# An antibody Fv against a 3-hydroxyisobutyrate dehydrogenase-like protein

The binder covered a largely helical surface, rich in lysine and arginine and bordered by loops, on a bacterial 3-hydroxyisobutyrate dehydrogenase-like NAD-binding domain-containing protein. All structures and binding effects described here were computed, and none was measured.

Target sequence: MISCTFLGENIVHIGDNGAGQIAKTCNQVLVSQTIAAVGEALLLAKAAGVDPANVRKALLGGFAGSRILEIHGQRMLNHDFQPGFKTKLHHKDMRIAMQTAHELGLALPGAALATQYLNALMGTGQGELDSAAIVLTQERTSDVHLNK

Starting Fv: VH: EVKLHQSGAELVNPGASVKISCKAPGYPYSYFDIEWVKQRPGHGLEWIGEINVLFGITNYNEKFKDKATFTADTSSNTAYMQLSSLTSDDSAVYYCAKDDAEYWGQGTTVTVSS VL: DIELTQSPSSMYASLGERVTITCKASQDLKKDLNWFQQKPGKSPKTLIYHASTLKDGVPSRFSGSGSGQDYSLIISSLEFEDMGIYYCLQTFNFPWTFGGGTKLELK

In silico complex, binder last:
């Protein structure tokens, strides 16, 4: 059992309206890449013959732990992609991030990679799935499946 | 179909506070945003702000920054909006919305007695 | 704040008529514009998102078009159930803002 302080108590007020939009964009850059990284880590374990569920549990206790590994990682293991947060919404947020970066002359190569996973899900008609569904693209690429 | 369930109508005195709830479907600790919207005759629809239910990140419309406070209960996927220092101008129907306002709650009527 | 100017503010139309409602933004929305319908005493019901994508379950007589600052909602052949108020909403930048509404009434 993970003993956590209730999240509703962590209300963050970010500057003016422009600052709030940027903070949301930063969140989506981080969340998308973390989802992709979690997917890869679990698939690495699976391909190597190690139980991905045990790897997730071990990693949650260390510096690699995150809410994304906790929540989205479990959804990946269960192959349950009912949203949450829909891929089509994450895809919009990453379009905004990449446009903002372009206007600023800011390189975001990791965000660009995460966007490509979201592009693939949109292109295959999977925009209504939770963005944890990024792992489905990764599974197809190497033919390694967390639910098999 | 996503169904957002809001708390019931409120009749309150001027100067009081009220707290409106919005429960979203899904598993505990789901990651999503809830938007809050005010509707009253003569003023159209106004976006009050949003909260990310999992992380608690908030964005307020500047007009409502001193009026509304968002909180959330991640285990039940429920967002809350507290309206403080109520006046007759706060009498309205309040909606929650999810997924870039693709889905809307049924609305909560707040009536501030005069 | 981004202003949305919706036209007309109200209109009368006959069954089977083609209806067009417009929404003009004060800046480029990159197609981050939704259309929704609201009937008296009811919650809003989203019809179109991302300017032109029809939400699942919405009748195909509804369509959306536009880009940049100029957007339109089209009802190809008006039905009795289509009476109500129509709004545009931009989701491009905070604060999100709404059009003033278009009340559609039977002629």
């Amino acid at each position: 059992m993970i003993s956590c302080t209730f999240l509703g108590e962590n209300i963050v007020h970010i500057g003016d309206n422009g600052a709030g939009q940027i903070a949301k964009t930063c969140n989506q850059v981080l969340v998308s890449q973390t989802i992709a990284a979690v997917g890869e880590a679990l698939l690495l374990a699976k391909a190597a013959g190690v139980d991905p569920a045990n790897v997730r549990k071990a990693l949650l206790g260390g510096f690699a732990g995150s809410r994304i590994l906790e929540i989205h990682g479990q959804r990946m293991l269960n192959h349950d992609f009912q949203p949450g947060f829909k891929t089509k919404l994450h895809h919009k947020d990453m379009r905004i991030a990449m446009q903002t970066a372009h206007e600023l002359g800011l390189a975001l190569p990791g965000a660009a990679l995460a966007t490509q996973y979201l592009n693939a899900l949109m292109g295959t008609g999977q925009g209504e799935l939770d963005s944890a569904a990024i792992v489905l693209t990764q599974e197809r690429t190497s033919d390694v499946h967390l639910n098999k | 179909e996503v169904k957002l369930h809001q708390s019931g109508a409120e009749l309150v005195n001027p100067g009081a506070s009220v707290k409106i709830s919005c429960k979203a479907p899904g598993y505990p600790y789901s990651y999503f945003d809830i938007e809050w919207v005010k509707q009253r005759p003569g003023h159209g629809l106004e976006w009050i702000g949003e909260i990310n239910v999992l992380f608690g990140i908030t964005n307020y419309n500047e007009k409502f920054k001193d009026k509304a406070t968002f909180t959330a209960d991640t285990s039940s996927n429920t967002a809350y909006m507290q309206l403080s220092s109520l006046t007759s101008d706060d009498s309205a129907v309040y909606y929650c919305a999810k997924d870039d306002a693709e889905y809307w709650g049924q609305g909560t009527t707040v009536t501030v007695s005069s | 704040d981004i202003e949305l100017t919706q036209s007309p503010s109200s209109m009368y139309a006959s069954l089977g008529e083609r209806v067009t409602i417009t929404c003009k933004a004060s800046q480029d929305l990159k197609k981050d514009l939704n259309w929704f319908q609201q009937k008296p005493g009811k919650s809003p019901k989203t019809l179109i998102y991302h300017a032109s994508t029809l939400k699942d379950g919405v009748p195909s007589r509804f369509s959306g078009s536009g880009s940049g600052q100029d957007y339109s909602l089209i009802i190809s052949s008006l039905e009795f159930e289509d009476m109500g108020i129509y709004y545009c909403l931009q989701t491009f930048n905070f604060p999100w803002t709404f059009g003033g509404g278009t009340k559609l009434e039977l002629k």

Numbering is sequential along each chain. Binder residues carry VH or VL, and all others belong to the target. Each mutant was compared with the parent, the best design up to that point.

In the starting model, VH D33 and VH E50 formed salt bridges with target K24. VH D99, VH E102, VH D100 and VL D32 paired with target K86, K88, K92 and R95, respectively.

## The edges of the footprint

Combining VH Y27D, VH K98Q and VL D32W was predicted to be strongly deleterious. In the parent, VH Y27 packed against target R75, VH K98 grazed G84, and VL D32 lay against K92 while pairing with R95. The mutant could not be placed reliably, so its contacts were unknown. Replacing a paired carboxylate with a bulky indole was a plausible cause, but the three mutations could not be separated.

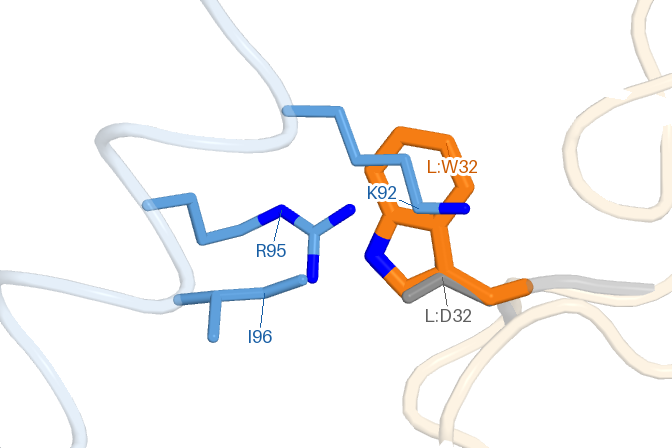
VL D32W is overlaid on the parent's pose near target K92, R95 and I96, with the old side chain gray, the new one orange and target residues blue. In every panel, a dashed line is a polar contact in that particular model; the discussion ignores those that don't recur across predictions.

VH Y27P left computed binding about the same. Proline kept little of the tyrosine's packing on target R75, but the pose shifted and VH F55 settled against V31. Either the R75 contact mattered little or the new packing compensated. The parent was kept.

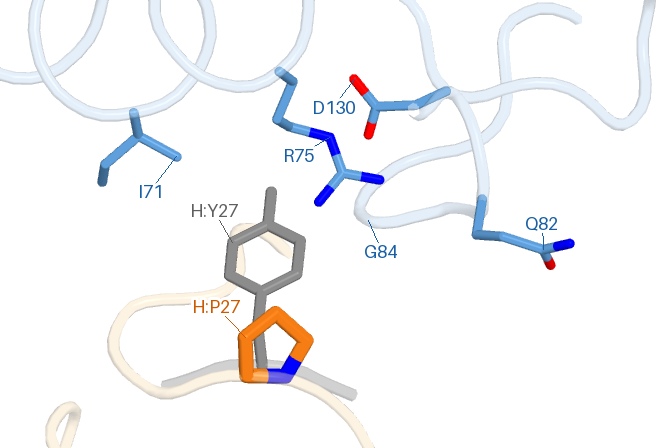
VH Y27P is shown with target I71, R75, Q82, G84 and D130.

VH Y29F was predicted to be neutral and was not carried forward. Tyrosine only brushed target I71, and phenylalanine brushed I71 and R67. The deleted hydroxyl had no hydrogen bond to the target to lose.

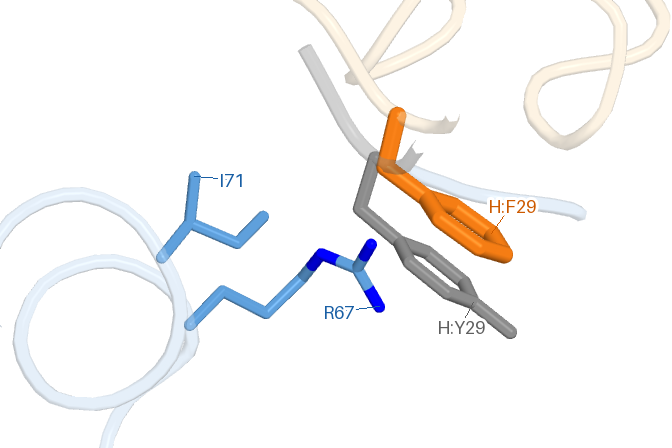
VH Y29F is shown beside target R67 and I71.

With VH L54H, the Fv was no more or less likely to bind, by the model. Both leucine and the more polar histidine made only glancing contact with target R67, probably too little for their chemistry to matter. Leucine stayed.

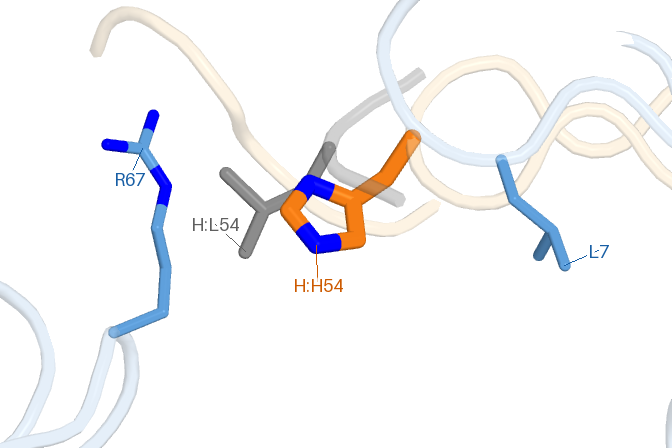
VH L54H is shown with target L7 and R67.

## Around target Q21, N27 and F85

VL F92L gave a predicted gain and became the parent. Phenylalanine had scarcely reached target Q21, whereas leucine hydrogen-bonded to it through the backbone. Elsewhere, VH F55 gained packing on V31, VH E62 on D16 and VL F94 on N17. Since a leucine side chain cannot hydrogen-bond, its smaller size may have helped by letting the loop seat more closely.

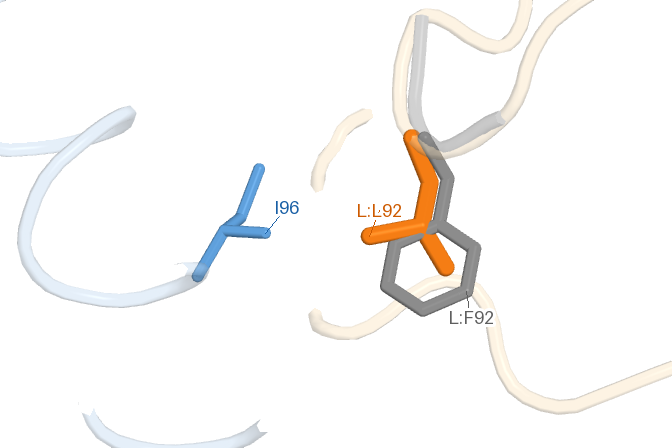
VL F92L is shown next to target I96.

Computed binding went up with VH Y31P, which was also carried forward. The tyrosine had hydrogen-bonded to target N27 and Q28, packed on V31 and F85, and shared a backbone hydrogen bond with F85. Proline gave up those bonds and rested on G84 and F85. Meanwhile, VH Y27 gained packing on P83 and a hydrogen bond to D130, and VH F55 reached N27, although VH E62 left D16. A compact, rigid residue may have shaped the loop so that its neighbors fitted better.

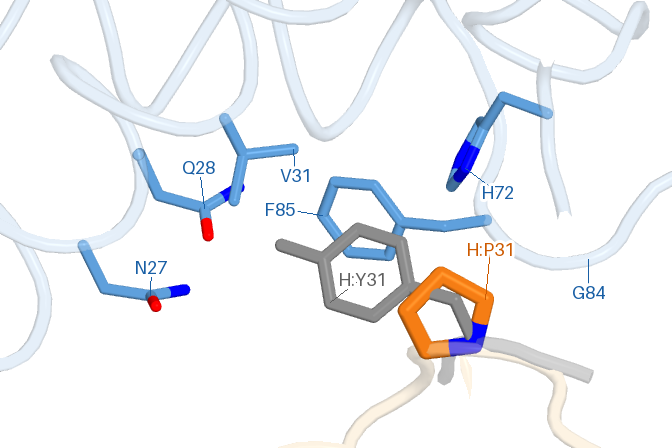
VH Y31P is shown among target N27, Q28, V31, H72, G84 and F85.

VH F55L lowered computed binding and was dropped. Phenylalanine spanned target N27 and V31, while leucine reached only N27. VH I57 also lost its packing on N27, VH Y27 on P83 and VL F94 on K24. A new salt bridge from VH E102 to K86 did not compensate, suggesting that this patch needed the reach of the aromatic ring.

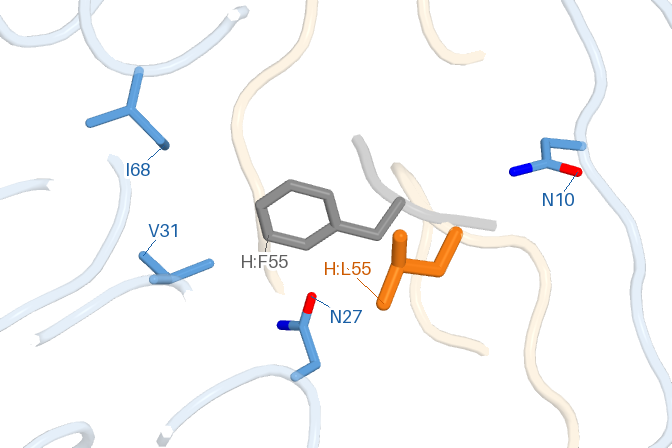
VH F55L is shown with target N10, N27, V31 and I68.

## The basic stretch from target K86 to R95

Together, VH E102A, VH Y103W and VL D32N produced a large predicted loss. The parent residues had supplied, respectively, a salt bridge to target K88, a hydrogen bond to K86 and a salt bridge to R95. No dependable pose emerged for the mutant. Removing two negative charges and a hydroxyl probably suited this basic surface poorly, even though VH E102 had also sat near the like-charged E128. No single mutation could be blamed.

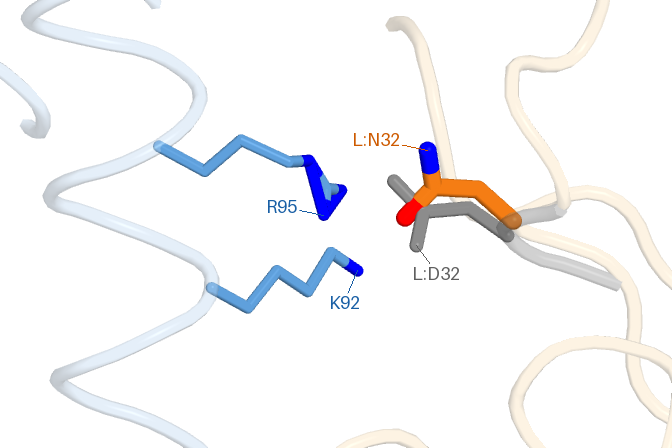
VL D32N is overlaid on the parent's pose beside target K92 and R95.

## The target's N-terminal region

VH T58V had no clear effect on computed binding, so threonine remained. Its hydroxyl had bonded to the backbone of target V12. Valine, similar in shape but nonpolar, lost that bond, kept the backbone-to-backbone bond with V12, and packed on I11 and H13. The exchange appeared roughly even.

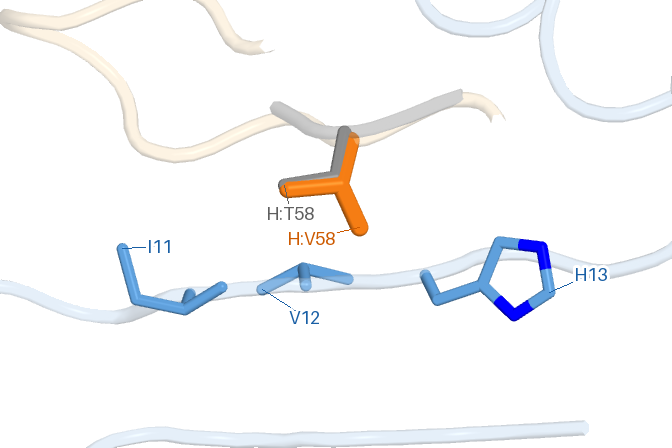
VH T58V is shown against target I11, V12 and H13.

VL F94W made the Fv less likely to bind, by the model, and was discarded. Tryptophan retained phenylalanine's packing on target N17, Q21 and K24 and its backbone hydrogen bond to Q21, and added contact with G20. However, the pose shifted and VH Y60 came away from H13. The local contacts did not explain the loss, though the larger ring may have displaced the Fv.

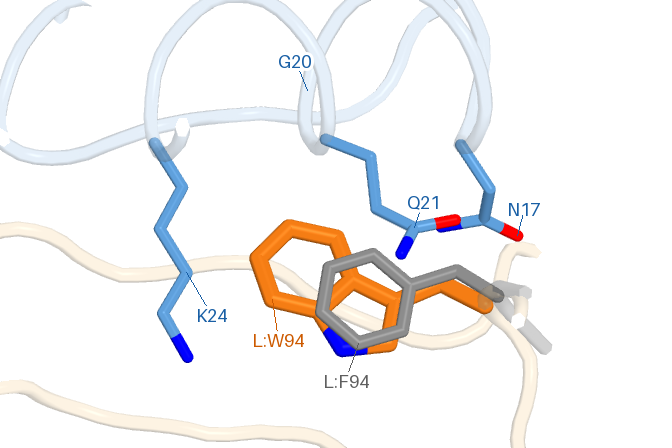
VL F94W is shown with target N17, G20, Q21 and K24.

Computed binding fell sharply for the mutant carrying VH N59D, VL D32Y and VL F94Y. VH D59 exchanged asparagine's packing on target G20 for a hydrogen bond to the Q21 backbone. VL Y32 packed on K92 and R95 and hydrogen-bonded to R95, but could not form the salt bridge. In the shifted pose, VL Y94 kept only its packing on Q21. Lost charge pairing and reduced ring contact could both have contributed.

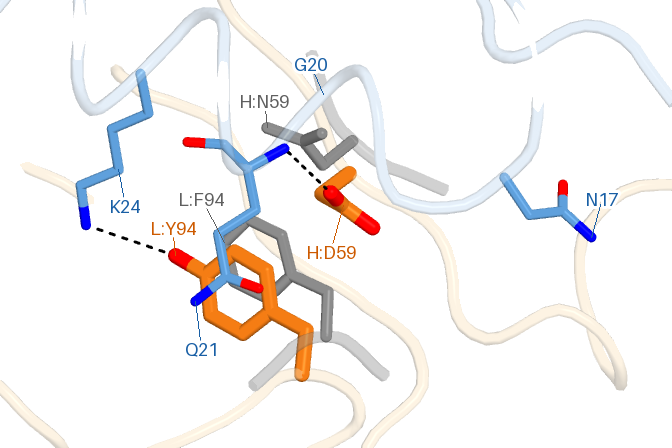
VL F94Y and VH N59D are shown near target N17, G20, Q21 and K24.

## The target loop around G84

The combination of VH S30Y, VH P31Q and VH I57S was a large predicted loss. Where serine had just reached target G84, tyrosine packed on I71, H72, G84, F85 and D130 and hydrogen-bonded to H72, R75 and D130. VH Q31 bonded to Q28 and kept contact with F85, while VH S57 lost isoleucine's hold on N27. The pose moved, and VH Y27 lost P83, G84 and D130. New bonds from VH E102 to K86 and VL Y49 to E128 did not rescue it. The added contacts may have come at the expense of overall fit.

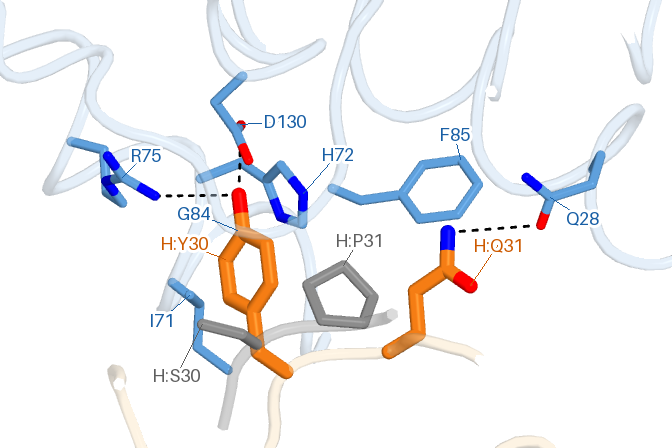
VH S30Y and VH P31Q are shown with target Q28, I71, H72, R75, G84, F85 and D130.

VH S30F with VH D33N and VH K98R likewise sent computed binding far down. VH F30 packed on target R75 and G84, and VH R98 turned a faint contact with G84 into a hydrogen bond to its backbone. VH N33, being uncharged, forfeited the salt bridge to K24. Again the pose shifted and VH Y27 lost P83, G84 and D130. This repetition hinted that a ring at VH position 30 crowded the loop, although neither mutant isolated that effect.

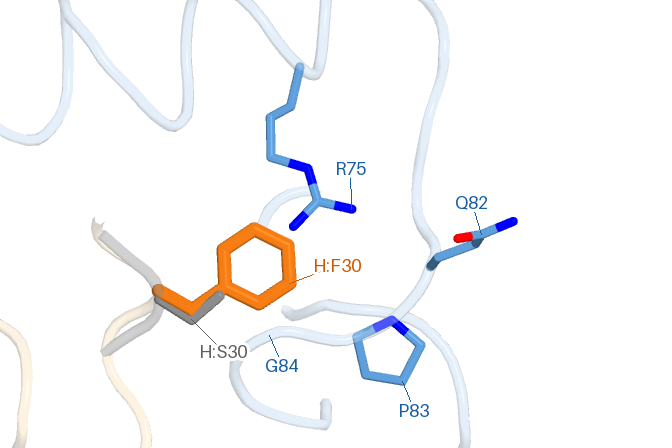
VH S30F is shown near target R75, Q82, P83 and G84.

## Near target G20 and R95

VL P95S was predicted to be deleterious and was not kept. Proline lightly touched target N17, and serine lightly touched Q21. As the pose shifted, VH E50, VH I57 and VH N59 gained packing on K24, A23 and Q21, but VH Y27, VH Y60 and VL Y49 lost theirs on P83, H13 and K88. The proline probably mattered through loop shape more than direct contact.

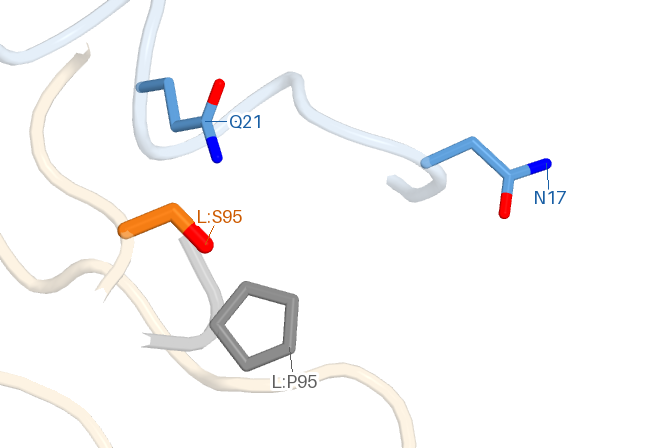
VL P95S is shown with target N17 and Q21.

The mutant with VH T58I, VH N59G and VL K30Q was predicted to be beneficial and replaced the parent. VH I58 traded threonine's hydrogen bonds to target V12 for packing on I11, and VH G59 withdrew most of the contact with G20. VL Q30 hydrogen-bonded to R95 and Q99, which lysine had hardly touched, and removed a positive charge near that arginine. VH E50, VH F55 and VH I57 gained packing on K24, I68 and A23. VH E102 no longer sat close to E128, while VH Y27 lost D130 and VH Y60 lost H13. The credit could not be assigned to any one mutation.

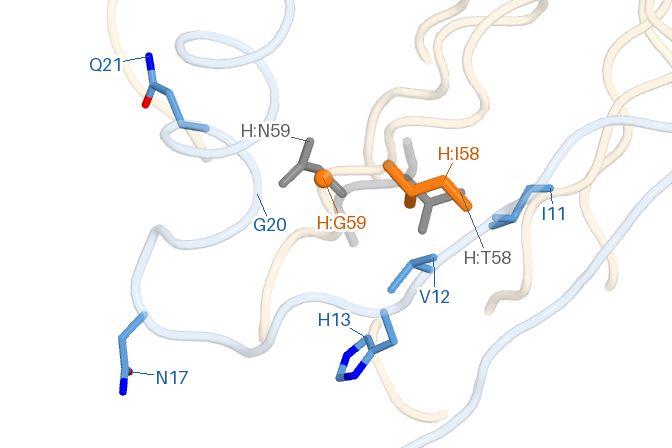
VH T58I and VH N59G are shown with target I11, V12, H13, N17, G20 and Q21.

## What the target wants from a binder

The best design carried VH Y31P, T58I and N59G with VL K30Q and F92L. Its interface was modelled with confidence, and its computed binding was far above that of the start.

Final Fv: VH: EVKLHQSGAELVNPGASVKISCKAPGYPYSPFDIEWVKQRPGHGLEWIGEINVLFGIIGYNEKFKDKATFTADTSSNTAYMQLSSLTSDDSAVYYCAKDDAEYWGQGTTVTVSS VL: DIELTQSPSSMYASLGERVTITCKASQDLQKDLNWFQQKPGKSPKTLIYHASTLKDGVPSRFSGSGSGQDYSLIISSLEFEDMGIYYCLQTLNFPWTFGGGTKLELK

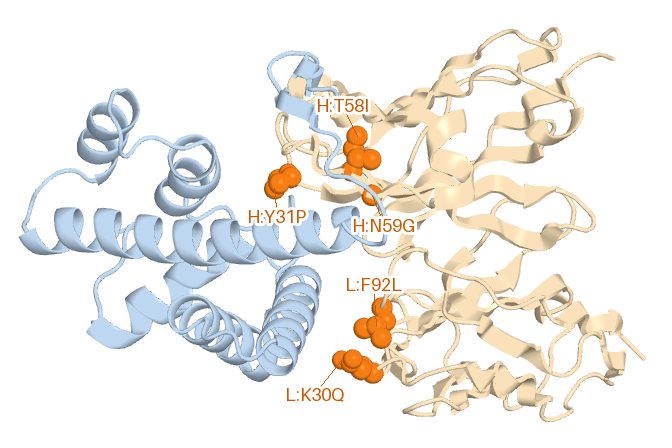
The final complex is shown with the target pale blue, the binder pale orange and the mutated side chains as orange spheres.

The predictions favored keeping acids opposite the target's basic residues: VH D33 and VH E50 at K24, VH D99 at K86, VH E102 at K88, VH D100 at K92 and VL D32 at R95. Every mutant that removed one was a large predicted loss, though always alongside other mutations. VH Y103, VL Y49 and VL T91 added hydrogen bonds to these lysines, and a neutral amide at VL 30 appeared to suit R95 and Q99.

For packing, the predictions favored phenylalanine at VH 55 over target N27, V31 and I68, phenylalanine at VL 94 beside Q21, and leucine at VL 92 against I96. Isoleucines at VH 57 and 58 covered A23, N27 and I11 in the final model, and proline was preferred at VH 31 and VL 95. The models argued against shrinking VH F55, enlarging VL F94 and, less certainly, putting a ring at VH 30.